The target is the large ribosomal subunit protein uL29 from Aeropyrum, with this sequence: MGKFKMRSKDLRGMSVEELEKTLRELRIKLMGLRYKAKVGLLENPGELREARRNVARILTVLREKREGEKA

Our starting design is a minibinder of 81 residues: SKEEAKASKELFDQLDDLLDKIDDAKDKDIEDLIKEQQKISEKLMKAKNILSPEAFADFKEALELLMDVLMEMYAEAKARQ

Predicted starting complex, target first:
Amino acid sequence: MGKFKMRSKDLRGMSVEELEKTLRELRIKLMGLRYKAKVGLLENPGELREARRNVARILTVLREKREGEKA
Amino acid sequence: SKEEAKASKELFDQLDDLLDKIDDAKDKDIEDLIKEQQKISEKLMKAKNILSPEAFADFKEALELLMDVLMEMYAEAKARQ
């Protein structure tokens, strides 16, 4: 992982299958970060913000790719 | 349908633009970005009966996550003032 900023152009280069795998992994991470925040154990709020942003970006790109496949 | 594809494309383009703006936002930009997210959310709700359930759910989740991001950014910006 190492990178905290995902850009649409980078994600568009990934296959639908790769994007789906990454989304599943990020959703699991997001659930863990939400739990930590809920119980007061989250030391870096930026991690939660970044995870939310990244999931939103992947969902957006995935939807574009799936709509393009239908067309 | 053609209407479904057009609505989906417009929502995708607006979300992609909003995400890019959030990436580069300064504290002074945050209120305008919140208003922009709200406008996109209104457009999504108006398209509910046009979009497939899967497309609607994906766009809704993305917009909710971005509002959470924007509200946190707004709170941080206020704390710095």
């Amino acid at each position: 992982m190492g990178k905290f900023k995902m850009r649409s152009k980078d994600l568009r280069g990934m296959s639908v299958e790769e994007l789906e795998k990454t989304l599943r992994e990020l959703r699991i991470k997001l659930m863990g970060l939400r739990y930590k925040a809920k119980v007061g154990l989250l030391e870096n709020p930026g991690e939660l913000r970044e995870a939310r942003r990244n999931v939103a970006r992947i969902l957006t790109v995935l939807r574009e790719k799936r709509e393009g496949e239908k067309a | 349908s053609k209407e479904e594809a057009k609505a989906s494309k417009e929502l995708f383009d607006q979300l992609d633009d909003l995400l890019d703006k959030i990436d580069d936002a300064k504290d002074k930009d945050i209120e305008d970005l919140i208003k922009e997210q709200q406008k996109i959310s209104e457009k999504l709700m108006k398209a509910k009966n046009i979009l497939s359930p899967e497309a609607f759910a994906d766009f809704k989740e993305a917009l909710e996550l971005l509002m959470d991001v924007l509200m946190e950014m707004y709170a941080e910006a206020k704390a710095r003032q």

Every structure here is predicted, and every change in binding is computed rather than measured.

We begin with D16E, in the binder's first helix, and the design ranks lower than the start. The original aspartate hydrogen bonds to target S8 and forms salt bridges with target R12 and R57. Glutamate keeps the charge and adds just a methylene, yet the model can no longer place the binder reliably, so we have no new contacts to compare. The starting design remains the reference, our best so far and the base for the next substitution.

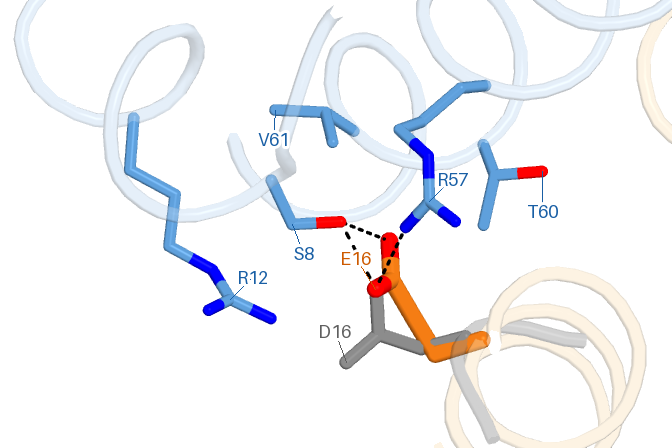
Binder D16E is shown near target S8, R12 and R57, with the old side chain in gray, the new one in orange and target residues in blue. Dashes in these pictures mark polar contacts in a single prediction; the text goes by what most predictions agree on, which may be fewer bonds.

Next comes A62V, in the third helix, which is expected to be a stronger binder. Alanine rests against target A56 and L59, and valine keeps the same partners. Its branched side chain probably fills the space over this nonpolar patch more completely. We carry A62V forward in the new reference.

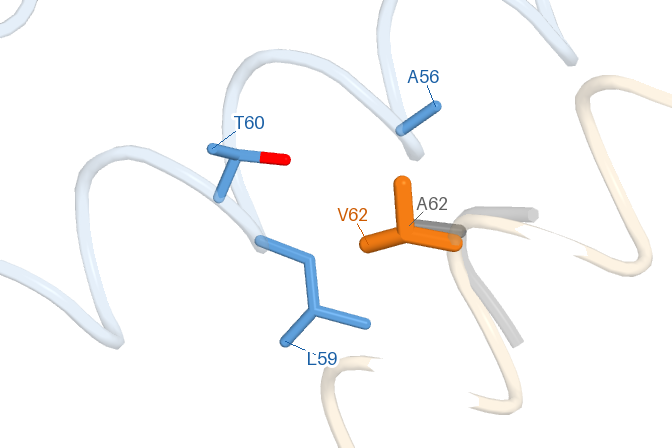
Binder A62V sits beside target A56, L59 and T60.

With Q14M, in the first helix, the modelled interaction gets weaker. Neither glutamine nor methionine makes lasting contact with the target. Farther along the helix, binder D23 stops touching target K5, but the contacts offer no clear explanation for the drop.

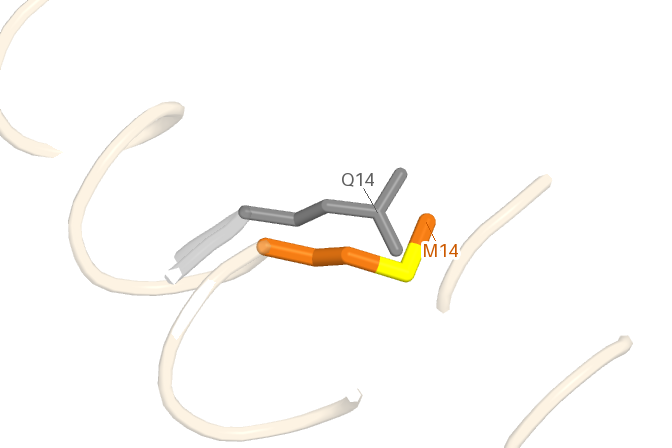
Binder Q14M is shown with no target residue close enough to draw.

D58Q, in the third helix, ranks far lower. The aspartate lies against target L59 and pairs with the positive charge of target R63. Glutamine is polar but neutral, and with it the model finds no dependable arrangement of the complex. Losing the salt bridge is a plausible cause, though we cannot confirm it.

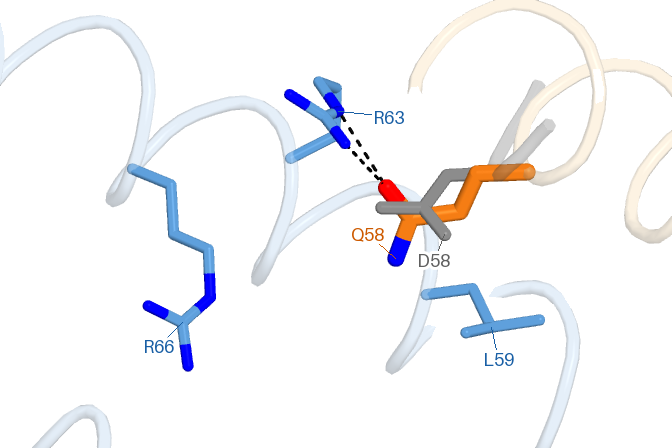
Binder D58Q appears with target L59, R63 and R66.

Now we see D16E on the reference that carries V62, and it is expected to be a weaker binder. This time there are contacts to read. Glutamate still reaches target S8 and R12, but it gives up the salt bridge to target R57 and comes close to the negative charge of target E64. Binder D23 also leaves target K5. The extra length seems to exchange an attraction for a repulsion.

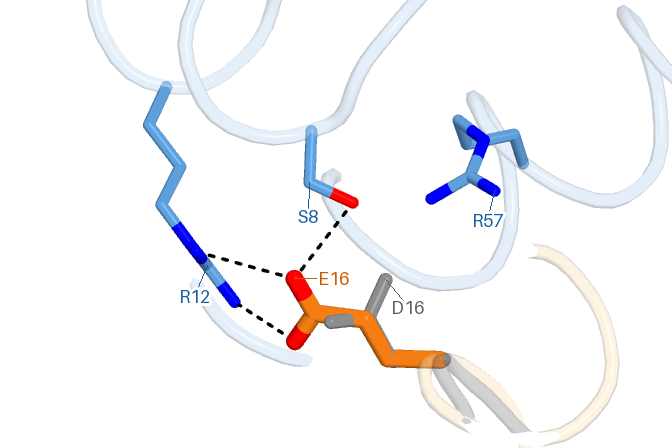
Binder D16E is drawn among target S8, R12 and R57.

A55W, in the third helix, makes the design much less likely to bind, by the model. The small alanine fits against target R63, whereas the tryptophan design has no trustworthy placement. There may simply be too little room here for a large ring system.

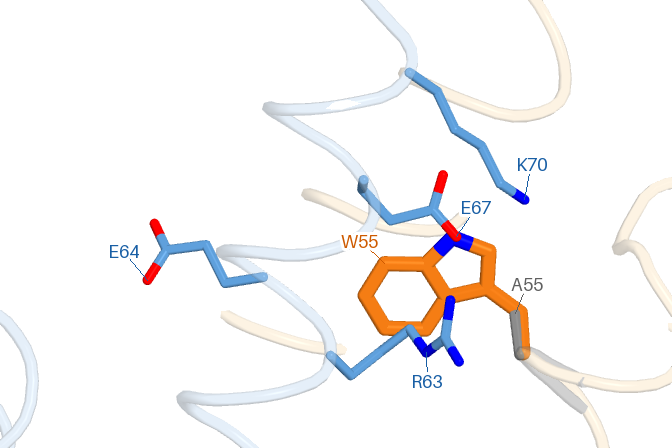
Binder A55W is overlaid on the earlier design's pose, near target R63, E64, E67 and K70.

The next design combines D16E, K28D and F59Y, and it ranks higher. Binder E16 again contacts target S8 and R12, loses target R57 and approaches target E64, while binder D23 again leaves target K5. Position 28, in the binder's second helix, has no stable target contact before or after. In the third helix, tyrosine at 59 leans on target R63, as phenylalanine does.

Since D16E alone ranks lower, the gain presumably comes from the other substitutions or from the combination. K28D makes the binder more negative, which could suit an arginine-rich target, and F59Y adds a polar hydroxyl to the ring, but we cannot separate their effects. All three enter the reference.

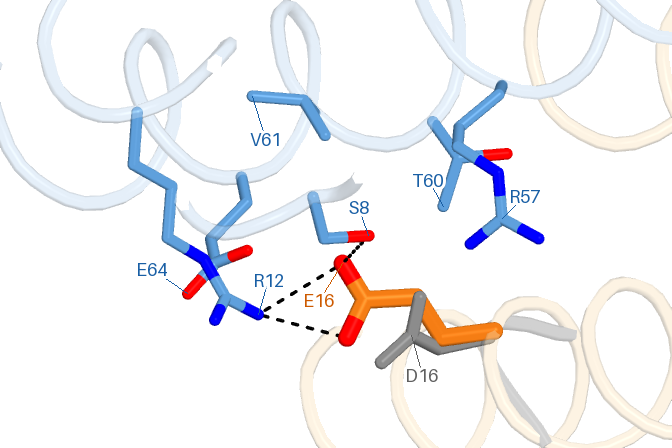
Binder D16E, one of this design's substitutions, is shown with target S8, R12, R57 and E64.

With E72D, in the third helix, the modelled interaction gets stronger. Glutamate only grazes target P45, R49 and R52, while the shorter aspartate forms a salt bridge with R49. Binder D23 also regains its contact with target K5 and adds a backbone hydrogen bond there. Either the better placed charge or that distant adjustment could contribute. This design becomes the reference.

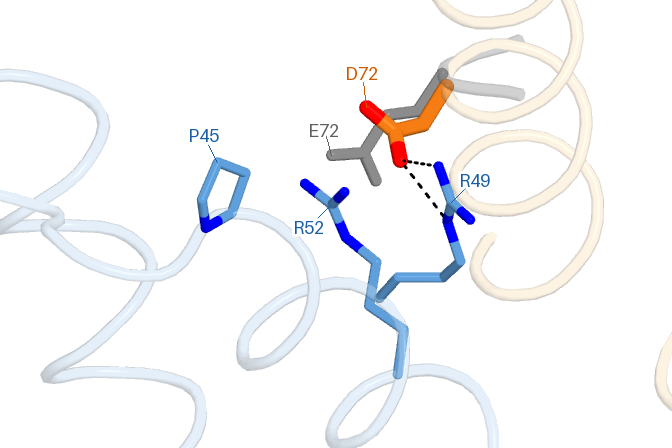
Binder E72D lies near target P45, R49 and R52.

One turn along the helix, E76K is expected to be a much weaker binder. The glutamate has a salt bridge with target R49, and lysine puts a positive charge beside that same arginine. Turning attraction into repulsion is the likely cause. A salt bridge from binder E4 to target K70 also disappears, as does the backbone hydrogen bond between binder D23 and target K5.

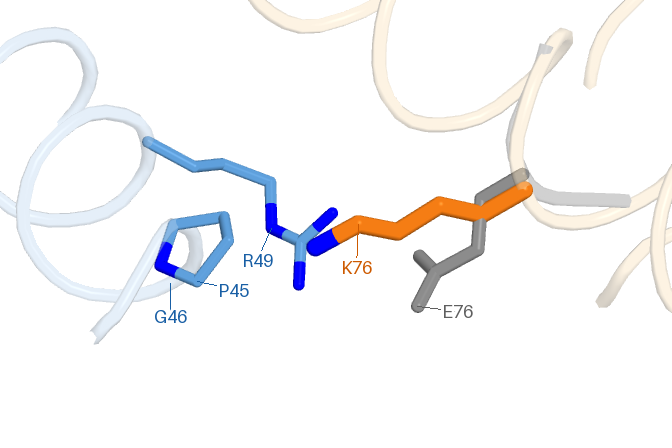
Binder E76K is shown alongside target P45, G46 and R49.

Back in the first helix, F12R makes the design more likely to bind, by the model. In the reference, phenylalanine touches target E64. Arginine stretches along target T60, R63 and E64 and forms a salt bridge with target E67. Binder S8 goes from touching E67 to hydrogen bonding with it, and binder E4 loses both its unfavorable closeness to E67 and its salt bridge to target K70. A long, positive side chain appears to suit this acidic stretch of an otherwise basic surface. F12R joins the reference.

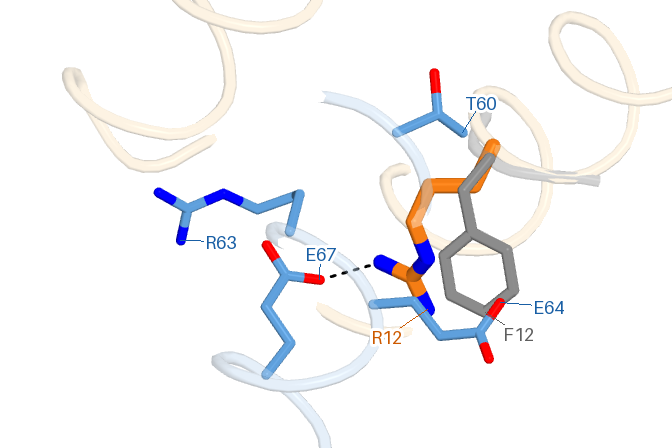
Binder F12R is drawn with target T60, R63, E64 and E67.

D68W, in the third helix, ranks about the same. Aspartate both rests against target R52 and pairs with its charge, while tryptophan keeps only the packing. A broad ring against the arginine may make up for the missing salt bridge. With no clear gain, the reference keeps D68.

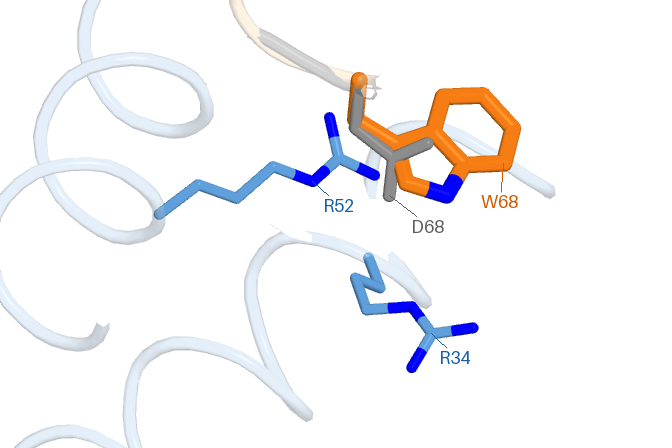
Binder D68W appears next to target R34 and R52.

With D72V, the modelled interaction is essentially unchanged. The salt bridge to target R49 goes, valine makes only glancing contact with target R49 and R52, and binder D23 settles against target R53. So this salt bridge seems dispensable in the present reference, perhaps because binder E76 also pairs with R49.

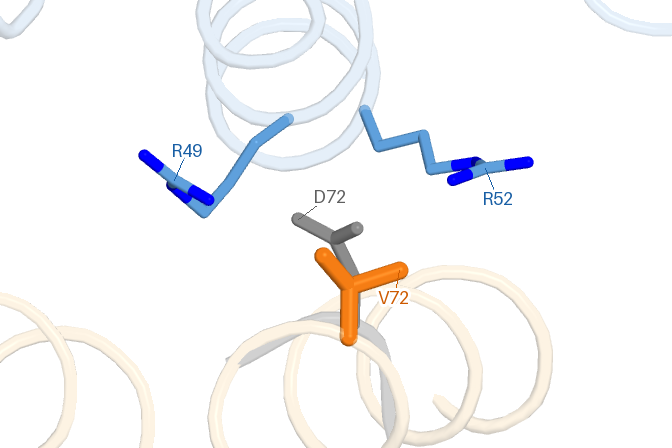
Binder D72V is shown near target R49 and R52.

At the same position, D72Q ranks roughly level with the reference. In place of the salt bridge, glutamine lies along target R49 and hydrogen bonds to the backbone of target P45. Binder D23 again gains packing with target R53. These contacts may balance the lost charge, or the position may matter little here. D72 stays.

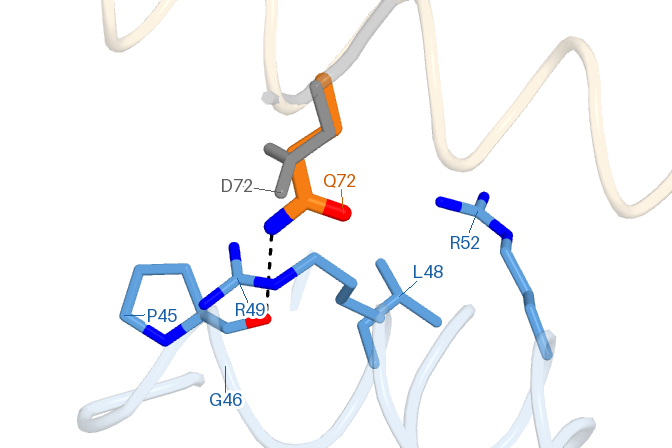
Binder D72Q sits among target P45, L48, R49 and R52.

Taken together, R12S, E54S and D58V are expected to give a weaker binder. Serine at binder position 12 touches only target E64, giving up the arginine's contacts with target T60, R63 and E67. In the third helix, position 54 loses a marginal contact with R63, and valine at 58 rests on target L59 and R63 without the aspartate's salt bridge.

Elsewhere, binder S8 moves its hydrogen bond from target E67 to R63, binder D13 approaches the like charge of target E64, and binder D23 gains packing with target R53. The lost salt bridges are reasonable suspects, but no single substitution can take the blame.

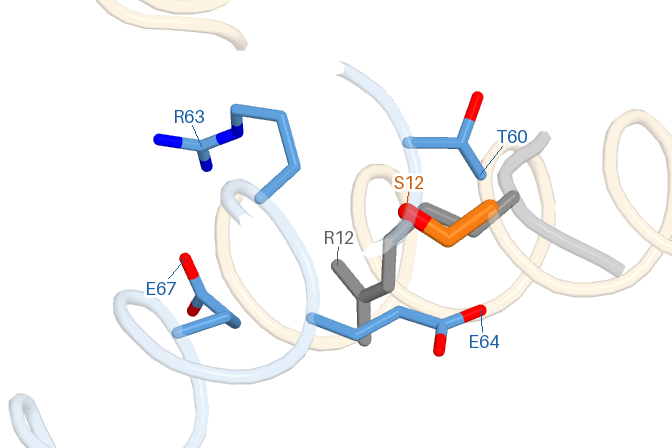
Binder R12S, one of this design's substitutions, appears with target T60, R63, E64 and E67.

Y59Q, L66G and M73D all fall in the third helix, and together they rank lower. Glutamine at 59 hardly reaches target R63, where tyrosine rests, and glycine at 66 loses the leucine's contact with target A56. Aspartate at 73 replaces methionine's packing against target R49 with a salt bridge, while binder D72 switches from R49 to target R52. Packing also shifts around binder R12, D23 and A55. Lost nonpolar contact, along with glycine's tendency to loosen a helix, may outweigh the new charge pairing.

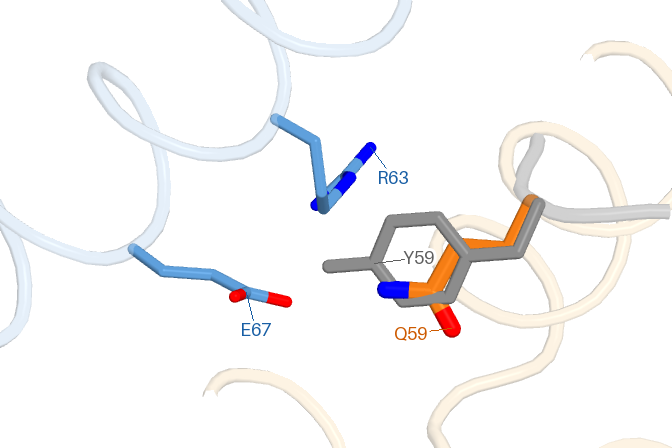
Binder Y59Q, one of this design's substitutions, is drawn beside target R63 and E67.

The combination of D23E, D68Q and V69D is about as likely to bind as the reference, by the model. Glutamate at 23, in the first helix, keeps the salt bridge to target R57 but loses target K5 and R53. Aspartate at 69 takes up a salt bridge with R53, giving up valine's packing against target R49 and R52. Glutamine at 68 still touches R52 and trades its salt bridge for hydrogen bonds to target R34 and R52. Binder D72 moves from R49 to R52, and binder M73 leaves R49. Gains and losses apparently cancel, and the reference stands.

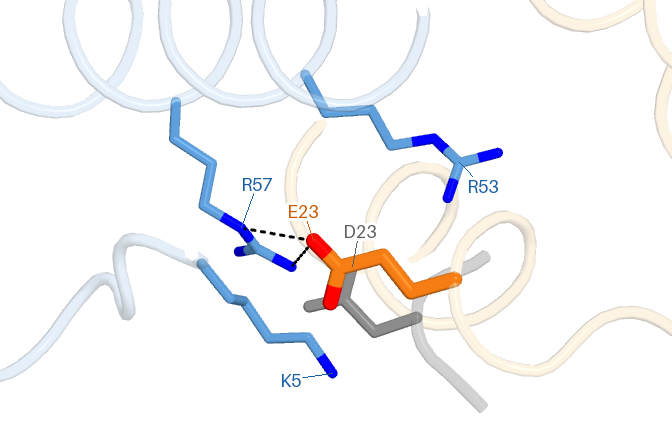
Binder D23E, one of this design's substitutions, is shown with target K5, R53 and R57.

D72E restores the starting residue, and the modelled interaction holds about steady. In this background glutamate also forms the salt bridge to target R49, and binder D23 adds packing with target R53. The earlier advantage of aspartate therefore seems to depend on the surrounding sequence. We keep D72.

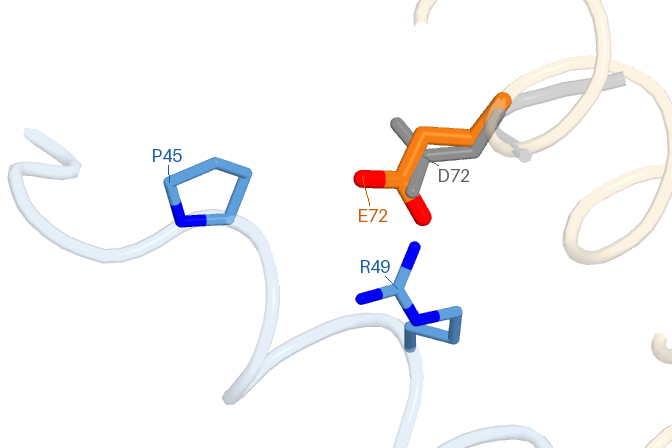
Binder D72E lies beside target P45 and R49.

V69K, in the third helix, ranks far lower. Valine nestles against target R49 and R52, whereas lysine lies against target R53 and brings its positive charge close to R49. Binder D68 loses its salt bridge to R52, binder M73 leaves R49, and binder D23 leaves target K5. Since aspartate at 69 is tolerated, at least in combination, charge repulsion is a likelier cause than the loss of valine alone.

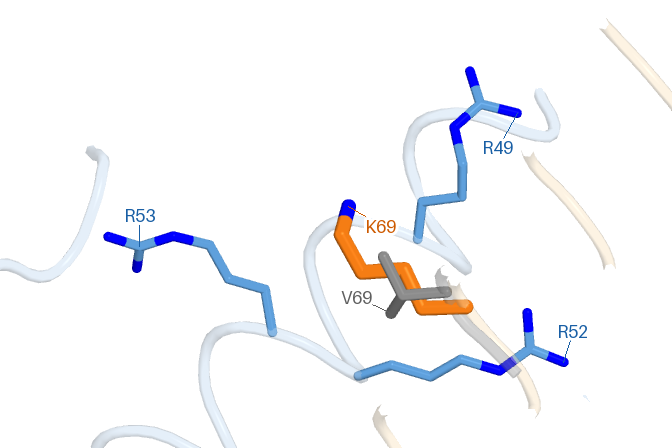
Binder V69K is drawn among target R49, R52 and R53.

With E54D, the ranking hardly moves. Both acidic side chains only brush target R63, so shortening this one probably changes little at the interface. The reference keeps E54.

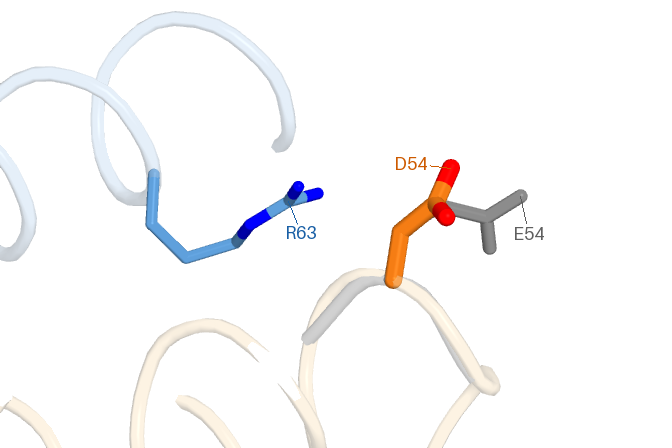
Binder E54D is shown near target R63.

The best design overall carries F12R, D16E, K28D, F59Y, A62V and E72D. It ranks far higher than the start, and its interface is predicted with confidence. Here is its sequence: SKEEAKASKELRDQLEDLLDKIDDAKDDDIEDLIKEQQKISEKLMKAKNILSPEAFADYKEVLELLMDVLMDMYAEAKARQ

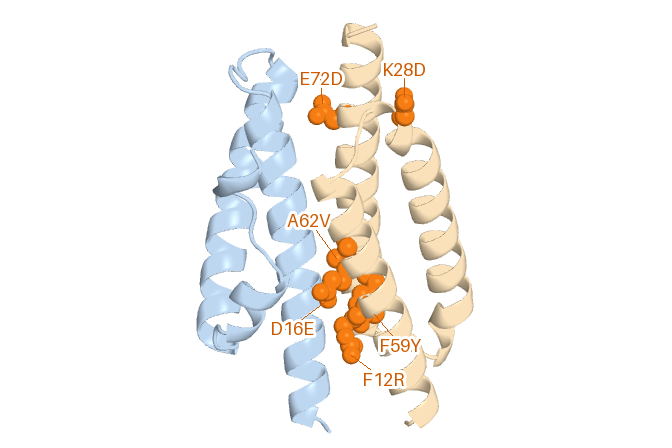
The whole final complex shows the target in pale blue and the binder in pale orange, with side chains that differ from the start as orange spheres.

So what does this target want from a binder? The predictions favor a nonpolar center surrounded by acidic side chains, presented by the binder's first and third helices. In the center, binder L19, V62, L65 and L66 cover the patch around target V55, A56 and L59, with valine preferred to alanine at 62. Around it, binder E16 pairs with target R12, D20 and D23 with target R57, D23 also with target R53, D58 with target R63, E61 with target R27, and E76 with target R49. An aromatic ring at binder position 59 lies against target R63. The exception to the acidic rim faces target E64 and E67, where the predictions favor arginine at binder position 12.

Binder positions 68 and 72 accept the varied side chains tried in the best design, and either acid serves at 54. At 16, aspartate is preferred when that position alone changes, even though the best design carries glutamate. Above all, the predictions favor keeping the negative charge at 58, avoiding a bulky ring at 55, and keeping positive charge away from 69 and 76, where the binder faces target R49.